# Fitting a helical minibinder to a response regulator

How does a binder cover oily side chains while also accommodating the charged groups around them? That is the problem at this largely helical site, where methionine, phenylalanine and tryptophan lie among lysine, arginine and aspartate. The target is a Cyanobacteriota response regulator with a CheY-like receiver domain and a winged-helix DNA-binding domain, though the sequence here may cover only one domain.

Target sequence: MGQALIVDDSATERAILVNYLQEIGIDILIATSGEEALEKIANTHPDLILLDVVLPGRSGFEICRELKGSQITNKIPIILCSNKGTDMDKFWGKKQGADAYIPKPINQEELLQAVQSLI

Starting binder, 82 residues: GRLRREEREERLRAADKLFNAEEDRVYARYKAADDRFEEMLRQNSSPEERRRIQRRREEVYARAKRMLLAIQARRREFAAAQ

Predicted complex (target, then binder):
Amino acid sequence: MGQALIVDDSATERAILVNYLQEIGIDILIATSGEEALEKIANTHPDLILLDVVLPGRSGFEICRELKGSQITNKIPIILCSNKGTDMDKFWGKKQGADAYIPKPINQEELLQAVQSLI
Amino acid sequence: GRLRREEREERLRAADKLFNAEEDRVYARYKAADDRFEEMLRQNSSPEERRRIQRRREEVYARAKRMLLAIQARRREFAAAQ
Repeated sequence: MGQALIVDDSATERAILVNYLQEIGIDILIATSGEEALEKIANTHPDLILLDVVLPGRSGFEICRELKGSQITNKIPIILCSNKGTDMDKFWGKKQGADAYIPKPINQEELLQAVQSLI
Repeated sequence: GRLRREEREERLRAADKLFNAEEDRVYARYKAADDRFEEMLRQNSSPEERRRIQRRREEVYARAKRMLLAIQARRREFAAAQ
């Protein structure tokens, strides 16, 4: 089973995601900022990234664009997670290269379907 | 050969940064407007006024989307011309 990086600065949201993903046996890494995430991605090259849109400093949209613009990381699947689920936010996320966009509160079945379709 | 390919790649990277900045400005302006509409809706209980505010939100969304799609088309045209 592969390795997923969860990028979210909320301990509550991270715990929810960890609990949901334990069902599929994926190894989990944690980052709490975009900068920490980029560092860990460069060091571990995870098989999947769960990326919150609202982060301290750079947004998840900006991080997604950076990762998808690099030949080293552009093939890593990215799921964006956001409290805001307007059609524009979904459009903007897909425009930045996100492979999926899941609104909060995270639905476990929706998350697992997205993860399993991407790994 | 290699020098022409490297020069083309630099032109594409430089243009990509400019297109990204343009898109970011459009999206930032859209989000600022949308946040303001959300605040107006929280402050207004009149059903007629709320419907008017929501129609304005939709207009702003449609305009921003058209602008972003137009930038995307220009980006594709630039890349194809290189």

All structures and binding outcomes here are computed, and none is measured. Each mutant carries a change to the best binder so far, called the incumbent, and is compared with it.

## The charged side chains

Problem: Does p.Arg36Glu disrupt the binder's association with the target?

Solution: No, association is predicted to be unaffected. Position 36, in the binder's first helix, makes no steady target contact as either arginine or glutamate, which probably explains why reversing its charge matters so little. The starting design remains the incumbent.

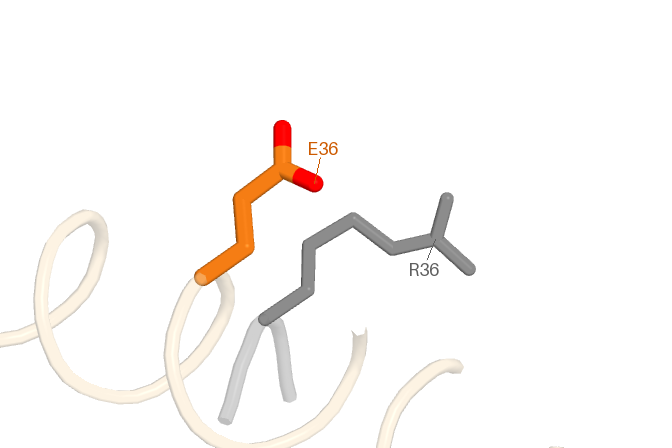
Close-up of p.Arg36Glu, with the old side chain gray and the new one orange; target residues, blue in close-ups, are too distant to be drawn here. These views use one predicted model apiece and draw its polar contacts as dashes; only those that persist from model to model count as bonds in the text.

Problem: Would p.Arg75Lys strengthen how the binder grips the target?

Solution: No, predicted binding stays roughly where it was. Binder Arg75, in the second helix, holds a positive charge near target Lys95. Lysine does the same, so any repulsion presumably persists. The change is not kept.

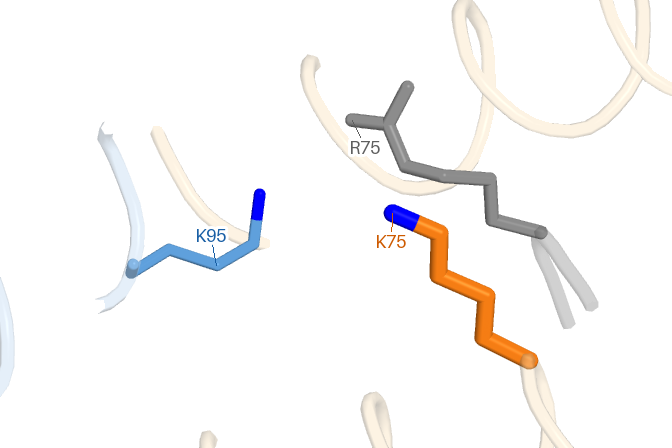
The p.Arg75Lys change beside target Lys95.

Problem: Predict the consequence of p.Glu23Asp for target engagement.

Solution: Stronger engagement is predicted, and this mutant becomes the incumbent. Like glutamate, aspartate at this first-helix position rests against target Trp92 and forms a salt bridge with target Lys95. Binder Leu68 also gains contact with that lysine. An acid shorter by one methylene may let the surfaces settle closer while preserving the charge pair.

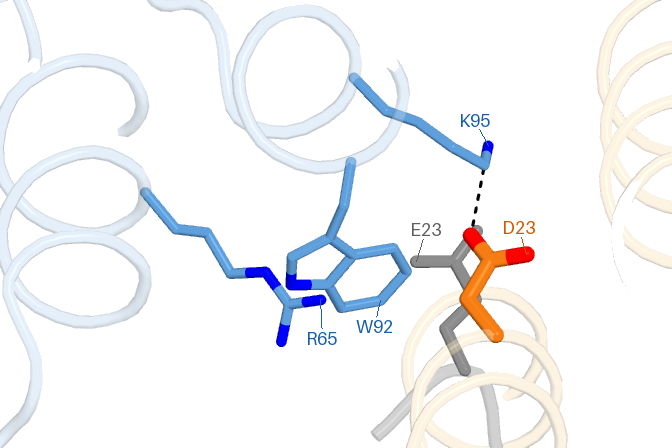
The p.Glu23Asp change with target Arg65, Trp92 and Lys95.

## The face of the first helix

Problem: Predict the effect of p.Tyr27Ser on complex formation with the target.

Solution: Complex formation is predicted to be strongly disfavoured, so the incumbent stays. Binder Tyr27 lies against target Met88 and Trp92 and hydrogen-bonds to target Asp89. With serine, no reliable bound arrangement emerges. A small polar side chain probably leaves this oily patch poorly covered.

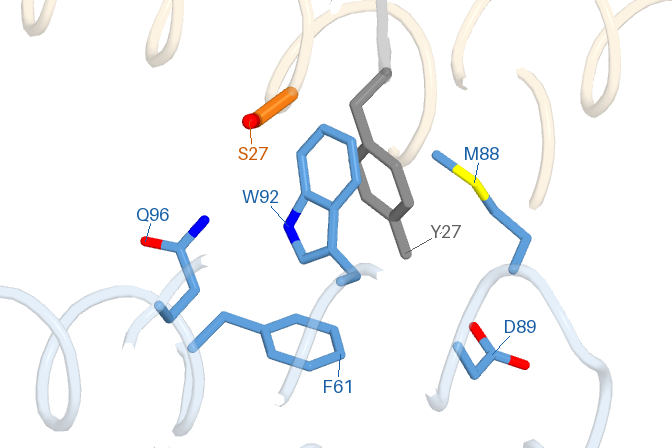
The p.Tyr27Ser change among target Phe61, Met88, Asp89, Trp92 and Gln96.

Problem: Does p.Tyr30Trp make this binder stickier to the target?

Solution: No, it is predicted to be less sticky. Either ring contacts target Met88, but the mutant loses the salt bridge from neighbouring binder Lys31 to target Asp89. The larger indole may push that pair out of alignment. Tyrosine is retained.

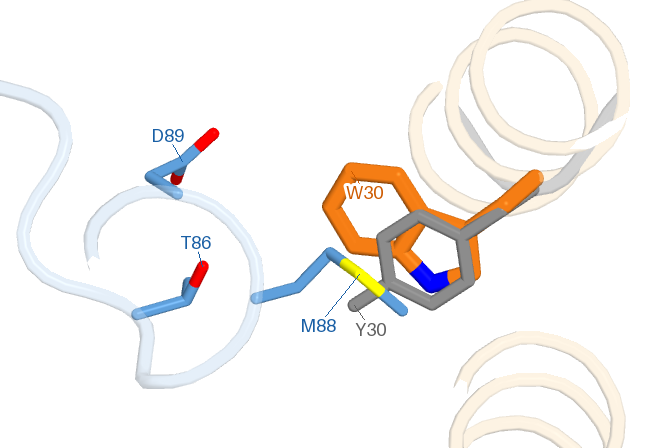
The p.Tyr30Trp change with target Thr86, Met88 and Asp89.

Problem: Is the p.Tyr27Val mutant worth pursuing for binding?

Solution: Not for binding, which is computed to be about unchanged, so the incumbent stands. Valine keeps contact with target Trp92 but gives up target Met88 and Asp89. Elsewhere, binder Asp23 and Leu68 lose their interactions with target Lys95, and binder Asp24 approaches the like-charged target Glu62. In return, target Lys84 gains a salt bridge to binder Asp35 and no longer sits near binder Lys31. These shifts may cancel, with valine supplying the nonpolar surface that serine lacks.

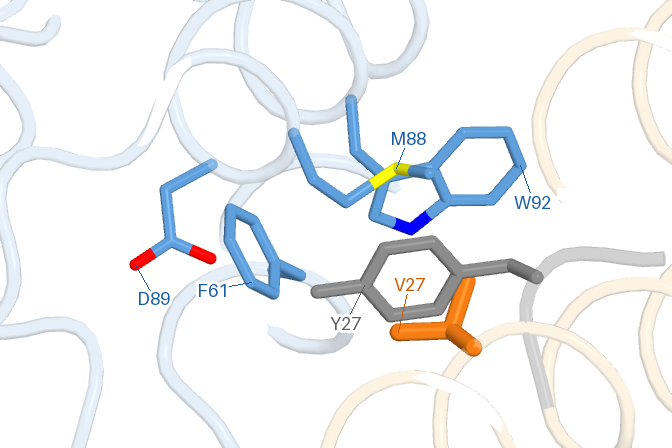
The p.Tyr27Val change among target Phe61, Met88, Asp89 and Trp92.

Problem: Does p.Asp23Arg disrupt the binder's association with the target?

Solution: Yes, association is predicted to be severely disrupted. The incumbent's Asp23 touches target Trp92 and pairs with target Lys95, whereas the mutant cannot be placed with confidence. Arginine probably brings both excess bulk and repulsion from that lysine. Aspartate stays.

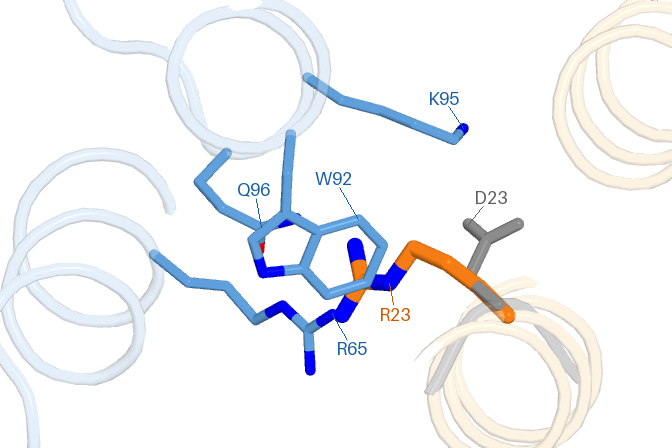
The p.Asp23Arg mutant laid onto the incumbent's pose, with target Arg65, Trp92, Lys95 and Gln96.

Problem: Would p.Tyr27Phe strengthen the binder's grip?

Solution: No, modelled binding stays about level, and tyrosine remains. Phenylalanine preserves the contacts with target Met88 and Trp92 but has no hydroxyl to offer target Asp89. As with valine, that hydrogen bond appears dispensable.

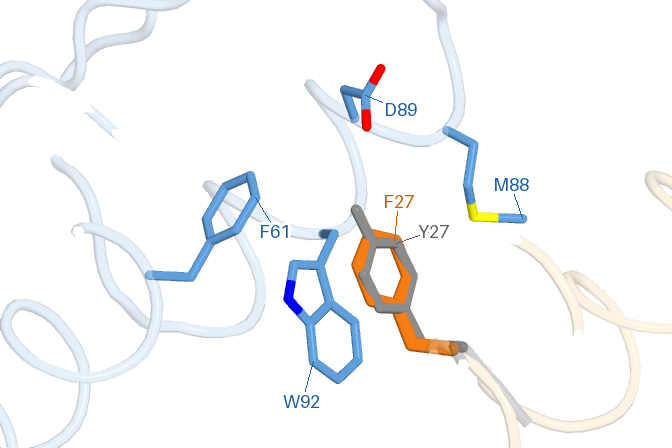
The p.Tyr27Phe change among target Phe61, Met88, Asp89 and Trp92.

Problem: Predict the consequence of p.Lys31Tyr for target engagement.

Solution: Weaker engagement is expected, and the change is dropped. Binder Lys31 forms a salt bridge with target Asp89 despite lying near the positive target Lys84. Tyrosine leans on Lys84 and forfeits the bridge. Binder Asp34 and Asp35 now pair with target Lys84, and binder Tyr27 reaches target Phe61, but binder Lys65 and Leu68 let go of target Phe91 and Lys95, respectively. The gains apparently fail to repay the lost charge pair and packing.

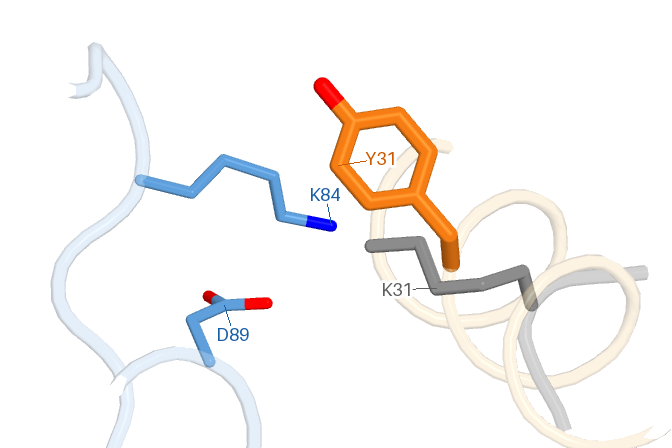
The p.Lys31Tyr change with target Lys84 and Asp89.

Problem: Predict the effect of p.Tyr27Arg on complex formation.

Solution: Complex formation is predicted to be heavily disfavoured, so tyrosine stays. Its contacts with target Met88, Asp89 and Trp92 give way to an uncertain placement of the whole binder. Although arginine could in principle pair with that aspartate, burying a charge against the oily residues probably costs too much.

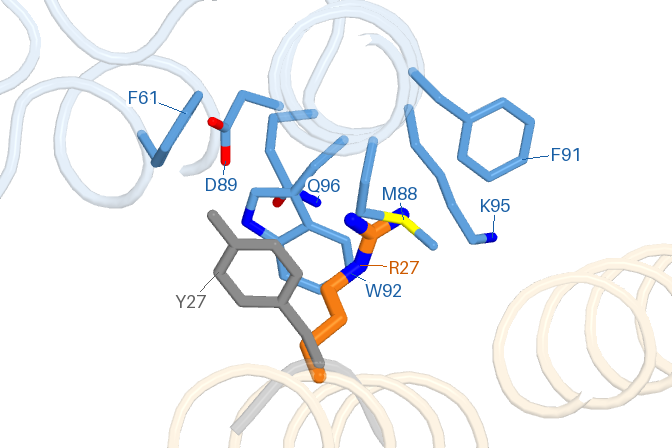
The p.Tyr27Arg mutant laid onto the incumbent's pose, with target residues including Phe61, Met88, Asp89 and Trp92.

Problem: Does p.Asp24Gly make this binder stickier?

Solution: No, it is predicted to be far less sticky and is set aside. Binder Asp24 forms a salt bridge with target Arg65, and the glycine mutant yields no convincing complex. Glycine removes the carboxylate and may also loosen the helix; this mutant cannot separate those effects.

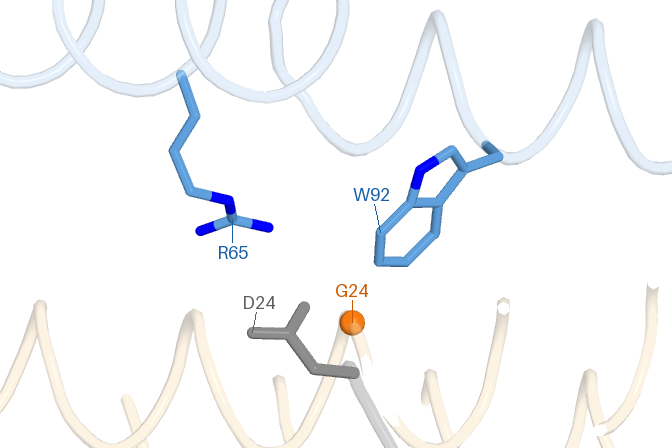
The p.Asp24Gly change with target Arg65 and Trp92.

Problem: Is the p.Asp23Thr mutant worth pursuing for binding?

Solution: No, it is predicted to bind far worse. Aspartate engages target Trp92 and Lys95, while threonine leaves the binding mode unresolved. Threonine is similar in size but neutral, which points to a need for negative charge, although its branched shape may also suit the helix poorly.

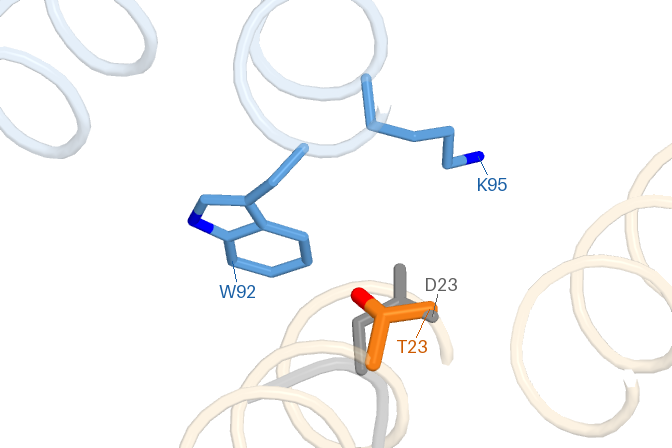
The p.Asp23Thr change with target Trp92 and Lys95.

Problem: Does p.Asp24Glu disrupt association with the target?

Solution: Yes, severe disruption is predicted, and the incumbent holds. Glutamate retains the charge that pairs binder Asp24 with target Arg65, yet no dependable complex results. Charge alone thus seems insufficient, and the extra methylene may misplace the carboxylate.

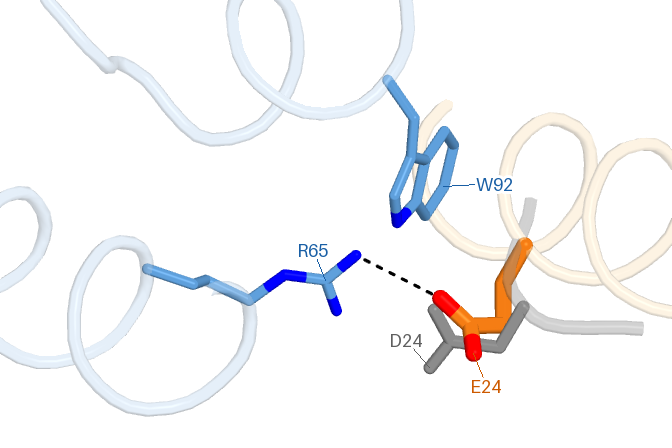
The p.Asp24Glu change with target Arg65 and Trp92.

## The hydrophobic patch and its rim

Problem: Would p.Tyr61Phe strengthen how the binder grips the target?

Solution: No, the computed grip is much the same, and the change is not kept. Either ring at this position in the binder's second helix contacts target Asp87 and Met88, so the hydroxyl seems to add little. Binder Lys31 also ceases to sit near target Lys84, without evident benefit.

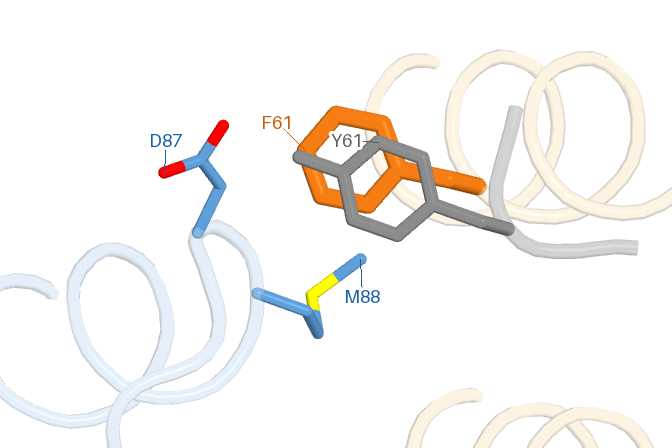
The p.Tyr61Phe change with target Asp87 and Met88.

Problem: Predict the consequence of p.Asp23Trp for target engagement.

Solution: Much weaker engagement is expected, so aspartate remains. A bulky neutral ring replaces the small acid that meets target Trp92 and Lys95, and the binder finds no well-defined seat. Together with glutamate, arginine and threonine, this suggests that the position needs both compactness and negative charge.

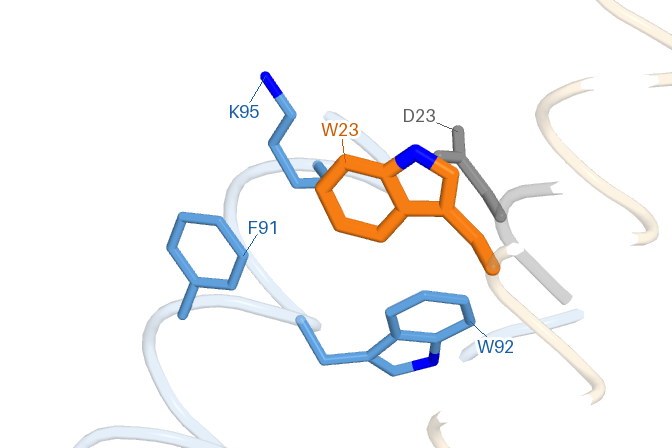
The p.Asp23Trp change with target Phe91, Trp92 and Lys95.

Problem: Predict the effect of p.Tyr61Ala on complex formation.

Solution: Complex formation is predicted to be strongly favoured, and this mutant becomes the incumbent. Binder Tyr61 presses against target Asp87 and Met88, whereas alanine only grazes the methionine. Binder Tyr27 meanwhile trades target Met88 for target Phe61. These contacts do not readily explain so large a gain. Possibly an aromatic ring here, whether tyrosine or phenylalanine, props the binder away from a better fit.

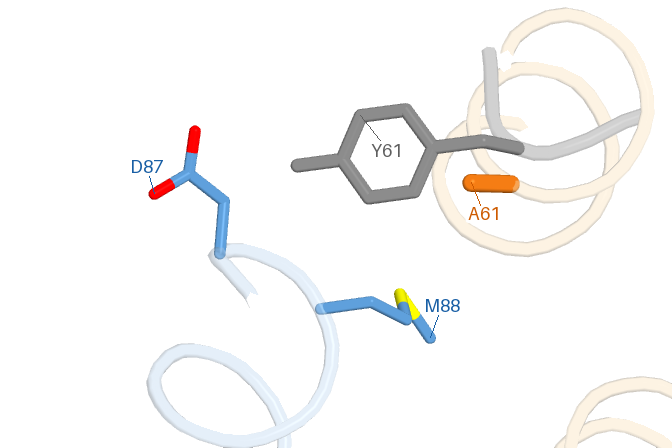
The p.Tyr61Ala change with target Asp87 and Met88.

Problem: Does p.Lys65Trp make this binder stickier to the target?

Solution: No, it is modelled as far less sticky, and lysine stays. Binder Lys65, in the second helix, lies against target Phe91. Tryptophan keeps that contact and adds target Met88, which binder Tyr27 also regains, while binder Leu69 loses target Phe91. The large ring may wedge the surfaces out of register despite its added contact.

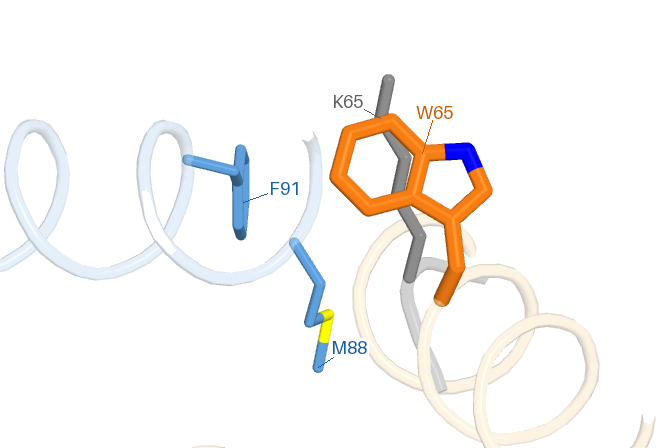
The p.Lys65Trp change with target Met88 and Phe91.

Problem: Is the p.Lys31Arg mutant worth pursuing for binding?

Solution: Yes, it is predicted to bind better and becomes the incumbent. Arginine keeps the salt bridge to target Asp89 and remains near target Lys84, now packing against it as well. Binder Ala64 gains target Met88, binder Arg75 no longer lies near target Lys95, and binder Leu69 loses target Phe91. The broad, flat guanidinium group may combine lysine's charge with the packing that tyrosine offers here.

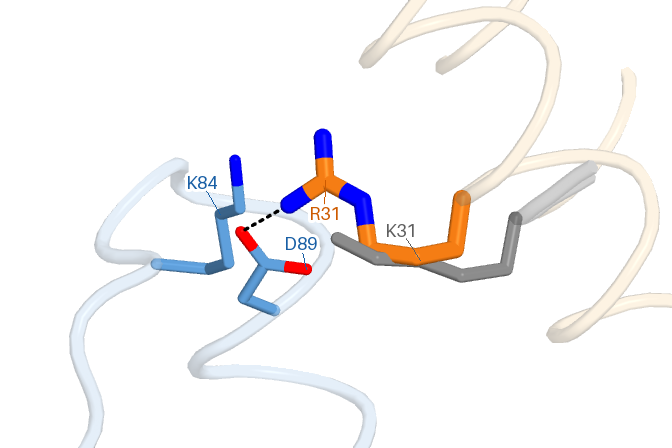
The p.Lys31Arg change with target Lys84 and Asp89.

Problem: Does p.Leu68Ile disrupt the binder's association with the target?

Solution: No, association is predicted to be essentially unaffected, and leucine is retained. From the second helix, binder Leu68 touches target Met88, Phe91 and Trp92. Isoleucine keeps the aromatic partners and exchanges the methionine for target Lys95. Binder Leu69 regains target Phe91, while binder Arg75 again approaches the like-charged target Lys95. Either isomer seems to cover the patch adequately.

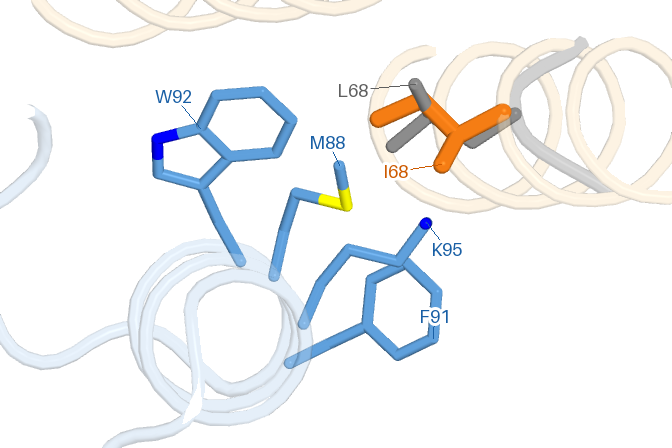
The p.Leu68Ile change among target Met88, Phe91, Trp92 and Lys95.

## The whole interface

The best design of the series is p.Glu23Asp + p.Lys31Arg + p.Tyr61Ala. It is predicted to bind far better than the start, and its interface is modelled with confidence.

Final sequence: GRLRREEREERLRAADKLFNAEDDRVYARYRAADDRFEEMLRQNSSPEERRRIQRRREEVAARAKRMLLAIQARRREFAAAQ

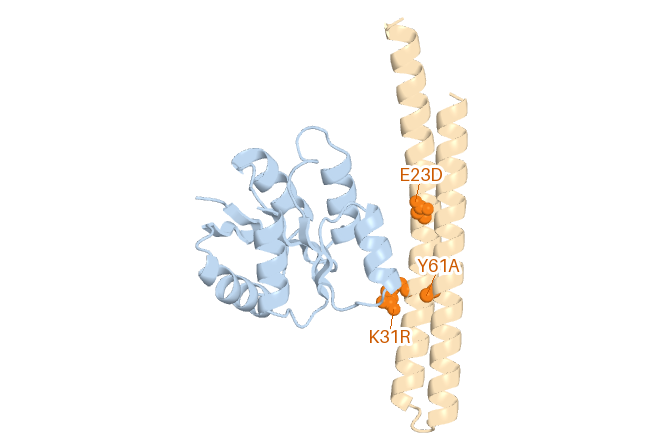
The final complex, with the target pale blue, the binder pale orange and the side chains that differ from the start as orange spheres.

On the binder's first helix, the predictions favour short acids at positions 23 and 24. Both touch target Trp92 in the final complex, and binder Asp24 pairs with target Arg65. The bridge from binder Asp23 to target Lys95 appears in earlier models but not the final one, so it is less certain. Binder position 27 needs a hydrophobic side chain against target Trp92, with tyrosine, phenylalanine and valine about equal. Tyrosine is preferred over tryptophan at binder position 30, where it meets target Met88 and hydrogen-bonds to target Thr86. Binder position 31 favours a positive charge facing target Asp89, preferably arginine. Binder Asp35 and Glu38 pair with target Lys84, though neither is varied here.

On the binder's second helix, the predictions favour modest bulk around target Met88, Phe91 and Trp92: alanine at 61, lysine over tryptophan at 65, and leucine or isoleucine at 68.

The predictions argue against replacing the binder's aspartates at 23 and 24, even with glutamate, putting serine or arginine at 27, giving up the charge at 31, or crowding target Met88 with large rings from the second helix.